# Mutating a minibinder against a Mucilaginibacter outer membrane β-barrel protein

Target sequence: MKKLIIIMLAMAGLHANAQTARTSVSAGFELGLPSQSAYKTGVGAALKAETRISGPVAISVTGGISSFGQKVLPTQNAVDLPAVKFIPLKAGARYYSGNFFLEGEAGAAIKTNYDKNTLFAFSIGPGFFIPFDESKQGIEFGIRYENWGNQVKQTGIRIAYRIGW

Starting binder, 84 residues: SDEEIVETREKNYKIAEKILEKFEEEIKKKGLKKDGEVVPIEVELNEEGVKLPLSLTVKQVEEYKEFVEQFKEFLEFSKKVVKN

The predicted pose of the binder on its target:
């Protein structure tokens, strides 16, 4: 049902005039494109809540899950290694210009397998919100630099369903 | 480092620009002109062959183009701040 709703809304291309809601919650797909040779592309999901605190400025909190495949070196046994898994938990701020925004986040990425530990996380990047005709719901797209303890450096792509009020 | 930050922003802009080019190519290829027509694309994002399927209407592609233009302005502004 959620995939159908997201697909239908993206496919229908409905669009409303451009005031973002004071408060919103979004849930979405996360794609991580690591710059490091040890990781394959990561996939995940995240929930974000945000509220405007002053004019174009909003604050946010984000929690999610991410899973990165590992590359096998030529000298290793050809055994599939389990993915490296993280729980990122971040707080951030957004600056809006219409439906376009710039976002910065800081927090933690909790590595949940292998050498379990907690890494400092930060991100920065732009995004935009595509509202539906009723204006408070829509699709959010973002593309950001994301860094977790210099262990994971990645381009993060977020596609999320956003509900506002 | 400042150079790493600038290079990453340029990489991310190139991804955003590639997505726009794919939408514009598909619109031209199929002769799509009406605002409500859906433009499906598939973008290969890295050498692993990971593909991202995306669909926007013709009108939404124009909004995405505005996003790419604003992203370019953000990139150019960030270069000035880093230099100073």
């Amino acid at each position: 049902m959620k995939k159908l709703i997201i697909i239908m809304l993206a496919m229908a291309g409905l669009h409303a005039n451009a005031q973002t809601a004071r408060t919103s919650v979004s849930a979405g797909f996360e794609l991580g494109l690591p710059s490091q040779s040890a990781y394959k592309t990561g996939v995940g999901a995240a929930l974000k809540a945000e509220t405007r605190i002053s004019g174009p400025v909003a604050i946010s909190v984000t929690g999610g899950i991410s899973s990165f495949g590992q590359k096998v070196l030529p000298t290793q046994n050809a055994v599939d290694l389990p993915a490296v898994k993280f729980i990122p938990l971040k707080a951030g701020a957004r600056y809006y210009s219409g439906n376009f925004f710039l976002e910065g986040e800081a927090g933690a990425a909790i590595k949940t397998n292998y050498d379990k530990n907690t890494l400092f996380a930060f991100s920065i990047g732009p995004g935009f919100f595509i509202p539906f005709d009723e204006s408070k719901q829509g699709i959010e797209f973002g593309i950001r630099y994301e860094n977790w303890g210099n262990q994971v450096k990645q381009t993060g792509i977020r596609i999320a369903y956003r509900i506002g009020w | 480092s400042d150079e790493e930050i600038v290079e990453t922003r340029e990489k991310n802009y190139k991804i955003a620009e590639k997505i726009l080019e794919k939408f514009e190519e598909e619109i031209k290829k199929k002769g799509l002109k009406k605002d409500g027509e859906v433009v499906p694309i598939e973008v290969e994002l890295n050498e692993e062959g990971v593909k991202l399927p995306l669909s926007l209407t013709v009108k939404q592609v124009e909004e995405y183009k505005e996003f790419v233009e604003q992203f370019k302005e953000f990139l150019e502004f960030s270069k000035k701040v880093v230099k100073n």

The site lies mainly on the target's strands, rich in aromatic and aliphatic side chains, with loop residues K40 and T41 alongside. The binder meets it with two helices, a loop and a strand. All structures and effects on binding here are computed, not measured.

## N12D and N46D

What if two binder asparagines become aspartates? Computed binding goes down sharply. N12, in helix 1, lies against target I143 and T155 and hydrogen-bonds to T155, while loop residue N46 hydrogen-bonds to target T41. The mutant has no reliable placement. Aspartate adds charge and cannot donate a side-chain hydrogen bond, which could hurt at either position.

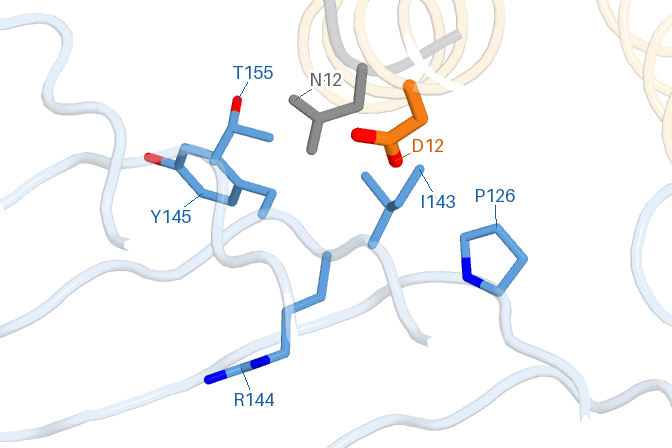
N12D near target I143, R144 and T155, with the old side chain gray, the new one orange and target residues blue. These views use one predicted model apiece and draw its polar contacts as dashes; only those that persist from model to model count as bonds in the text.

## I15V and F71M

How does the binder fare with I15V in helix 1 and F71M in helix 2? It ranks far worse. I15 rests on target I143 and F71 on target P126, but the mutant's position is uncertain. Valine shortens the reach and methionine gives up a flat ring, so either may loosen the fit.

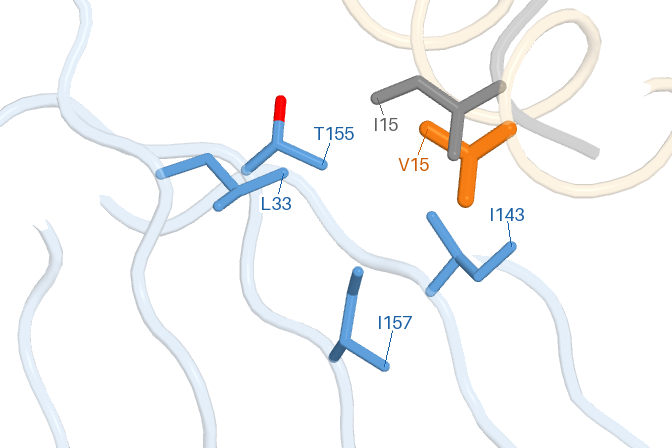
I15V beside target I143, T155 and I157.

## F74A

What does alanine do in place of binder F74? The mutation is predicted to weaken binding greatly. This helix 2 ring sits against target L102, and without it the model cannot place the binder with confidence. As the only change, it suggests that hydrophobic bulk matters here.

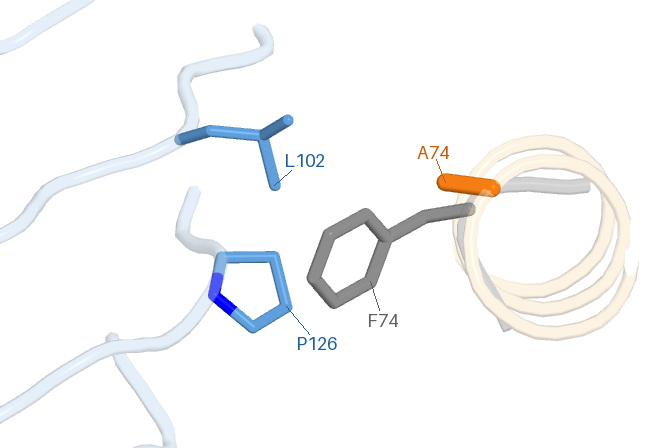
F74A near target L102 and P126, overlaid on the earlier design's pose.

## V38L and F67P

And V38L in the binder's first strand, with F67P in helix 2? The mutant scores below the starting design. V38 has no lasting target contact, whereas F67 spreads across target F100, P126, G127, F128 and F141. No dependable pose remains. Proline removes the ring and tends to break helices, making it the likelier cause, though untested alone.

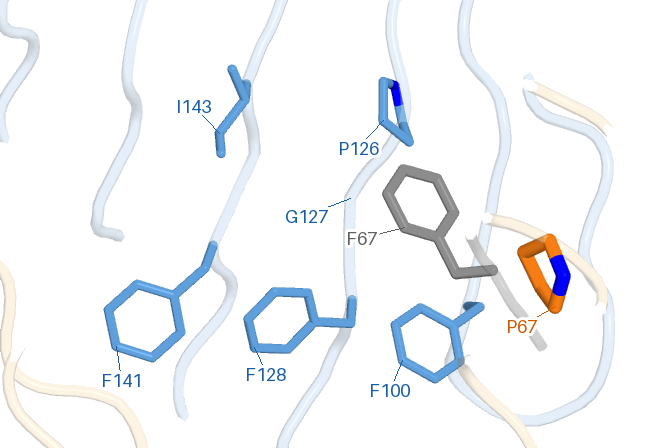
F67P among target F100, P126, F128 and F141.

## I41V and V81A

What comes of trimming binder I41, in strand 1, and V81, in helix 2? The mutant ranks far better and becomes the best design so far, carrying both mutations forward. Neither position touches the target consistently, before or after, though binder L52 gains contact with target L31. Smaller side chains may let the binder settle differently, but the contacts do not explain so large a gain or say which mutation is responsible.

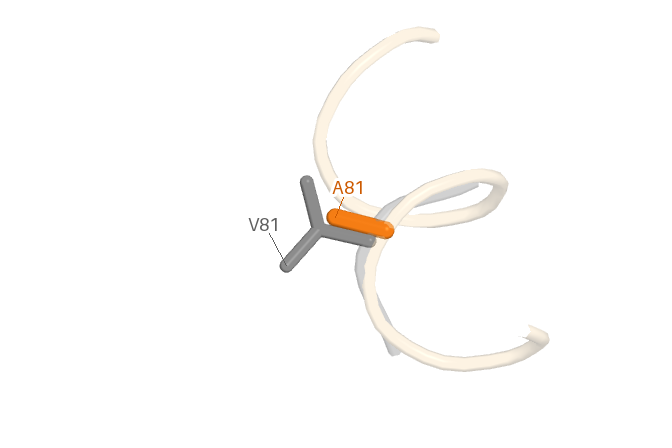
V81A with the two binders superimposed and no target residue near enough to draw.

## F71W and F74Q

What about tryptophan and glutamine at these helix 2 positions? By the model, the mutant is much less likely to bind than the best design so far. Binder F71 and F74 cover target P126 and L102, and replacing them leaves the pose unresolved. Tryptophan may crowd the proline, while glutamine, like alanine earlier, removes a hydrophobic ring from position 74.

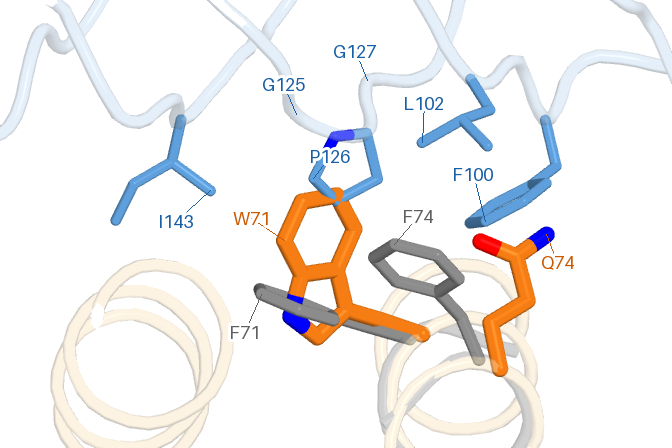
F71W and F74Q near target F100, L102 and P126, overlaid on the earlier design's pose.

## Y64F

What happens when binder Y64 loses its hydroxyl? Computed binding goes up, and Y64F joins the best design so far. Both old and new rings press against target F141 from helix 2. With that contact unchanged, a plausible reason is that a wholly nonpolar ring better suits this oily surface.

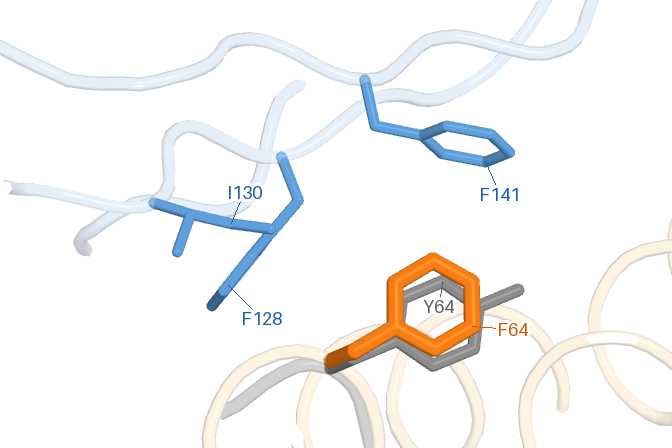
Y64F beside target F128, I130 and F141.

## Q70N

Does shortening binder Q70, in helix 2, matter? The mutant ranks about level with the best design so far and is not kept. Either amide reaches target F100. Elsewhere, binder L45 picks up target I157, while binder E4 loses a hydrogen bond to target Y145. Side-chain length here seems to matter little.

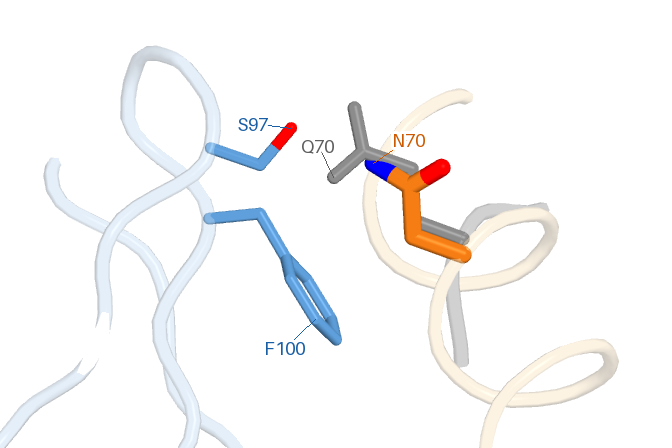
Q70N next to target S97 and F100.

## L56I

What if binder L56, in strand 2, becomes its isomer? The mutant scores far below the best design so far. Leucine only grazes target I130 and I139, yet isoleucine leaves the model unsure where the binder sits. Such light contact hardly explains the drop; branching nearer the backbone may disturb the binder's own packing.

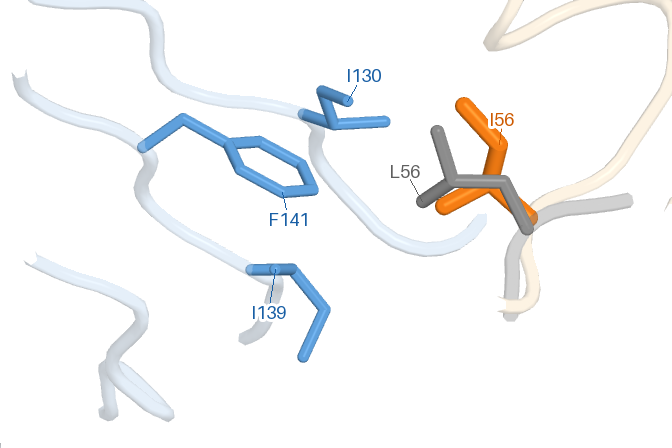
L56I near target I130, I139 and F141.

## L45M and F71L

How do L45M in the binder's loop and F71L in helix 2 turn out? Together they are predicted to weaken binding severely. L45 touches target L33 and F71 touches target P126, but the mutant finds no convincing placement. Both replacements are hydrophobic, so shape probably matters at one or both positions.

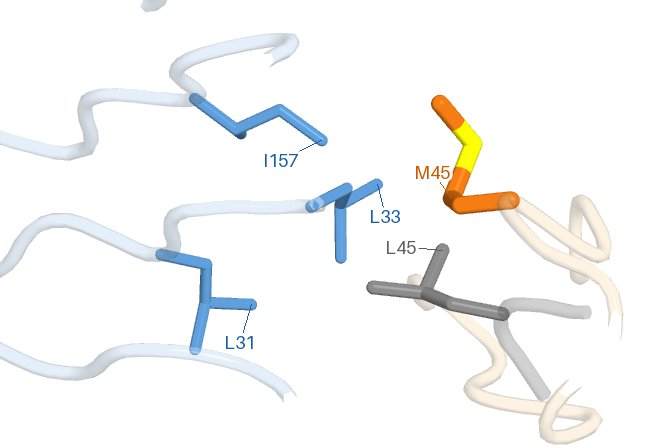
L45M beside target L31, L33 and I157.

## E47K and F71Q

What follows from reversing a binder loop charge and putting glutamine at position 71? The mutant ranks far worse than the best design so far. E47 has no persistent target contact, while F71 lies over target P126, and the new pose is uncertain. Every replacement of F71 has accompanied a large drop, suggesting that phenylalanine fits especially well, though each came with another mutation.

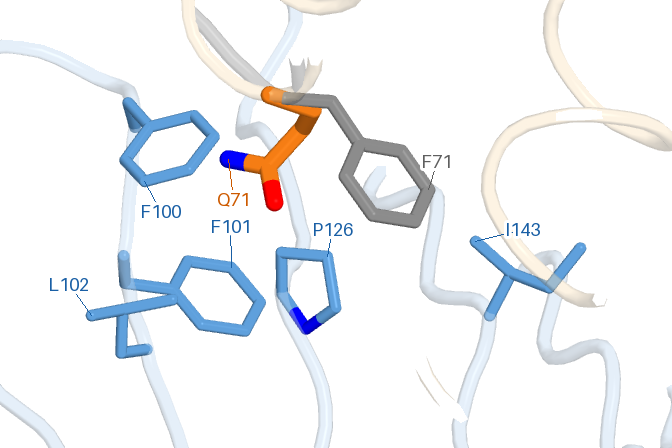
F71Q near target L102, P126 and I143, overlaid on the earlier design's pose.

## E63K and Q70N

What does E63K do alongside Q70N, both in helix 2? The mutant is more likely to bind, by the model, and both mutations enter the best design so far. Binder E63 leans on target F128, whereas lysine only brushes target F128 and I130. N70 still meets target F100. Since Q70N alone changed little, E63K probably supplies the gain, alone or in combination. Moving a carboxylate off a nonpolar patch may help, but the contacts offer no clear explanation.

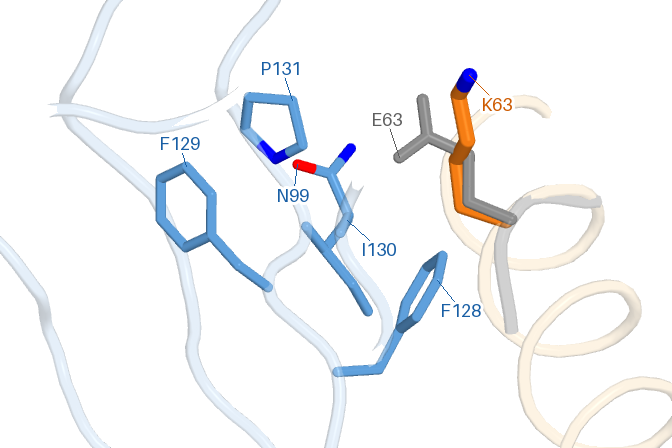
E63K near target F128, I130 and P131.

## L45T and V50I

What if binder loop residues L45 and V50 become threonine and isoleucine? Computed binding falls steeply from the best design so far. L45 spans target L33 and I157, but the shorter, more polar threonine keeps only L33. Position 50 stays against target T41. The lost hydrophobic contact may contribute, though isoleucine's extra bulk could too.

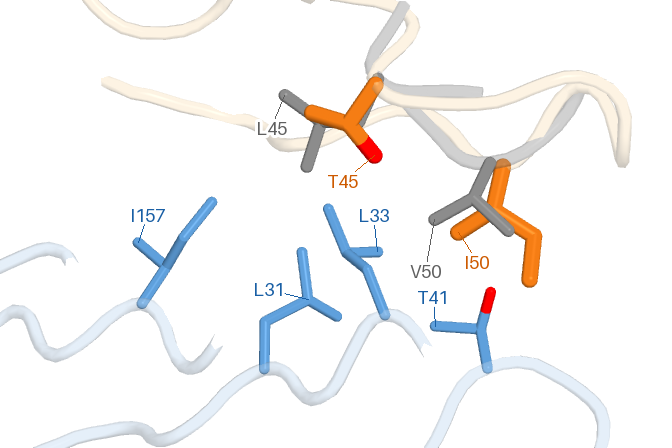
L45T and V50I with target L31, L33, T41 and I157.

## T8V and E48D

How about T8V in helix 1 with E48D in the binder's loop? The mutant scores well below the best design so far. V8 still meets target Y145, and D48 retains the contact with target K40 and the hydrogen bonding to target T41's backbone and side chain.

Binder F64 gains target F128, but helix 1 slackens: E4 loses its packing against target K153, I5 loses target Y145, and N12 loses its hydrogen bond to the backbone of target R144. Either mutation may shift the binder enough to cause this.

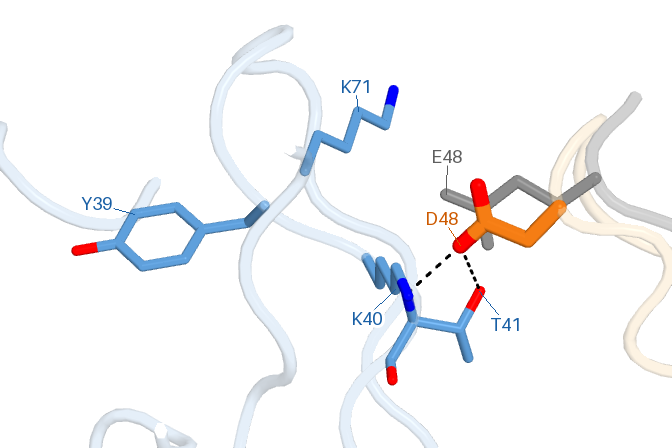
E48D beside target Y39, K40 and T41.

## I19A and F67Y

What results from shrinking binder I19 and adding a hydroxyl to F67? The pair is predicted to weaken binding markedly. I19, in helix 1, touches target F141, as does F67 within its broad patch around target F100 and F128. The mutant cannot be placed reliably. Alanine may leave a gap, or tyrosine, like proline before it, may fit this patch poorly.

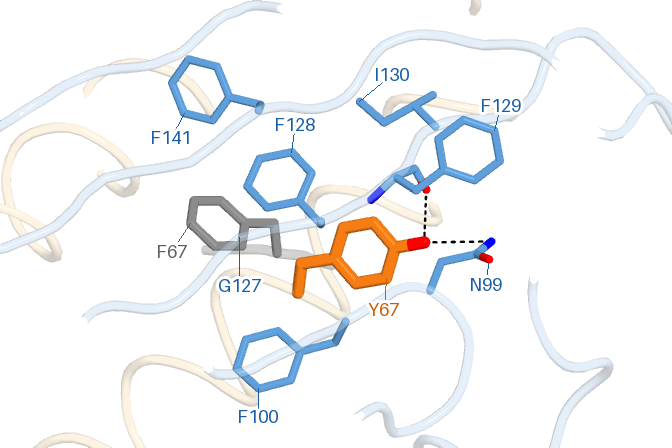
F67Y among target F100, G127, F128 and F141.

## N70E

What does a negative charge do at binder position 70? Computed binding is essentially unchanged, and the best design so far keeps N70. Glutamate also rests against target F100, although binder F71 loses contact with target I143. Glutamine, asparagine and glutamate appear about equally acceptable here.

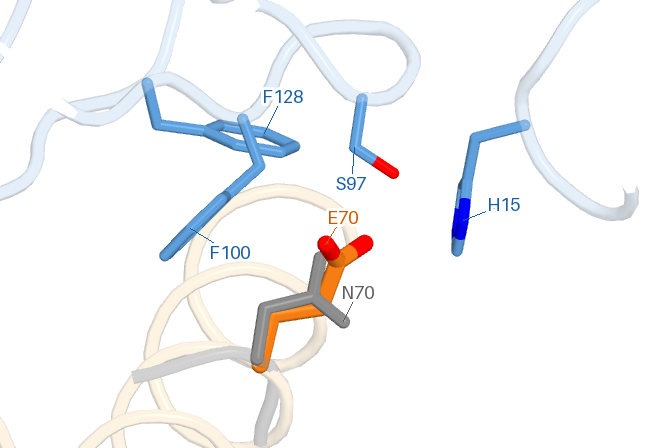
N70E next to target S97, F100 and F128.

## The final design

The best design overall carries I41V, E63K, Y64F, Q70N and V81A. It ranks far better than the start, and its predicted interface is confident.

Final binder: SDEEIVETREKNYKIAEKILEKFEEEIKKKGLKKDGEVVPVEVELNEEGVKLPLSLTVKQVEKFKEFVENFKEFLEFSKKAVKN

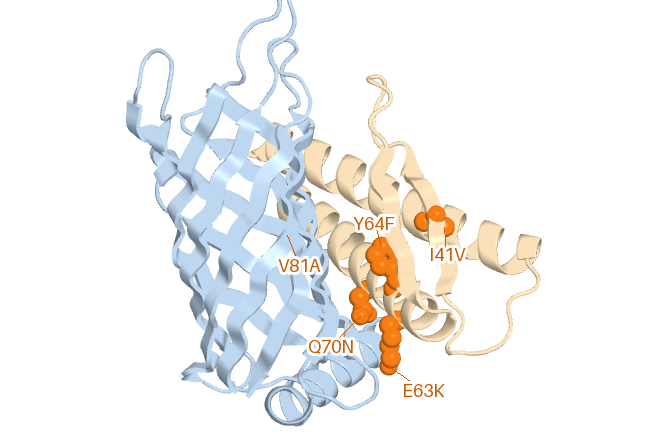
The whole final complex, with the target pale blue, the binder pale orange and side chains that differ from the start as orange spheres.

## What this target wants from a binder

The predictions favor phenylalanines along helix 2: F64 on target F141, F67 across target F100, P126, G127, F128 and F141, F71 on target P126 and I143, and F74 on target L102 and P126. Evidence is most direct for F64 and F74, each tested alone. Lysine seems preferable to glutamate at binder position 63, while position 70 accepts several polar side chains.

Around these rings, the predictions favor keeping aliphatic contacts: binder I15 on target I143, I19 on target F141, and L45 on target L33 and I157. Binder N12 supplies neutral hydrogen bonding to target T155 and R144, and binder N46 and E48 bond to target T41. These positions were changed only in pairs, so their individual importance is uncertain.

The modelled results argue against shrinking the rings, making them polar, putting proline in helix 2, or assuming that similar side chains are interchangeable, as L56I shows. They also favor the smaller pair V41 and A81 in the binder, although neither holds steady contact with the target.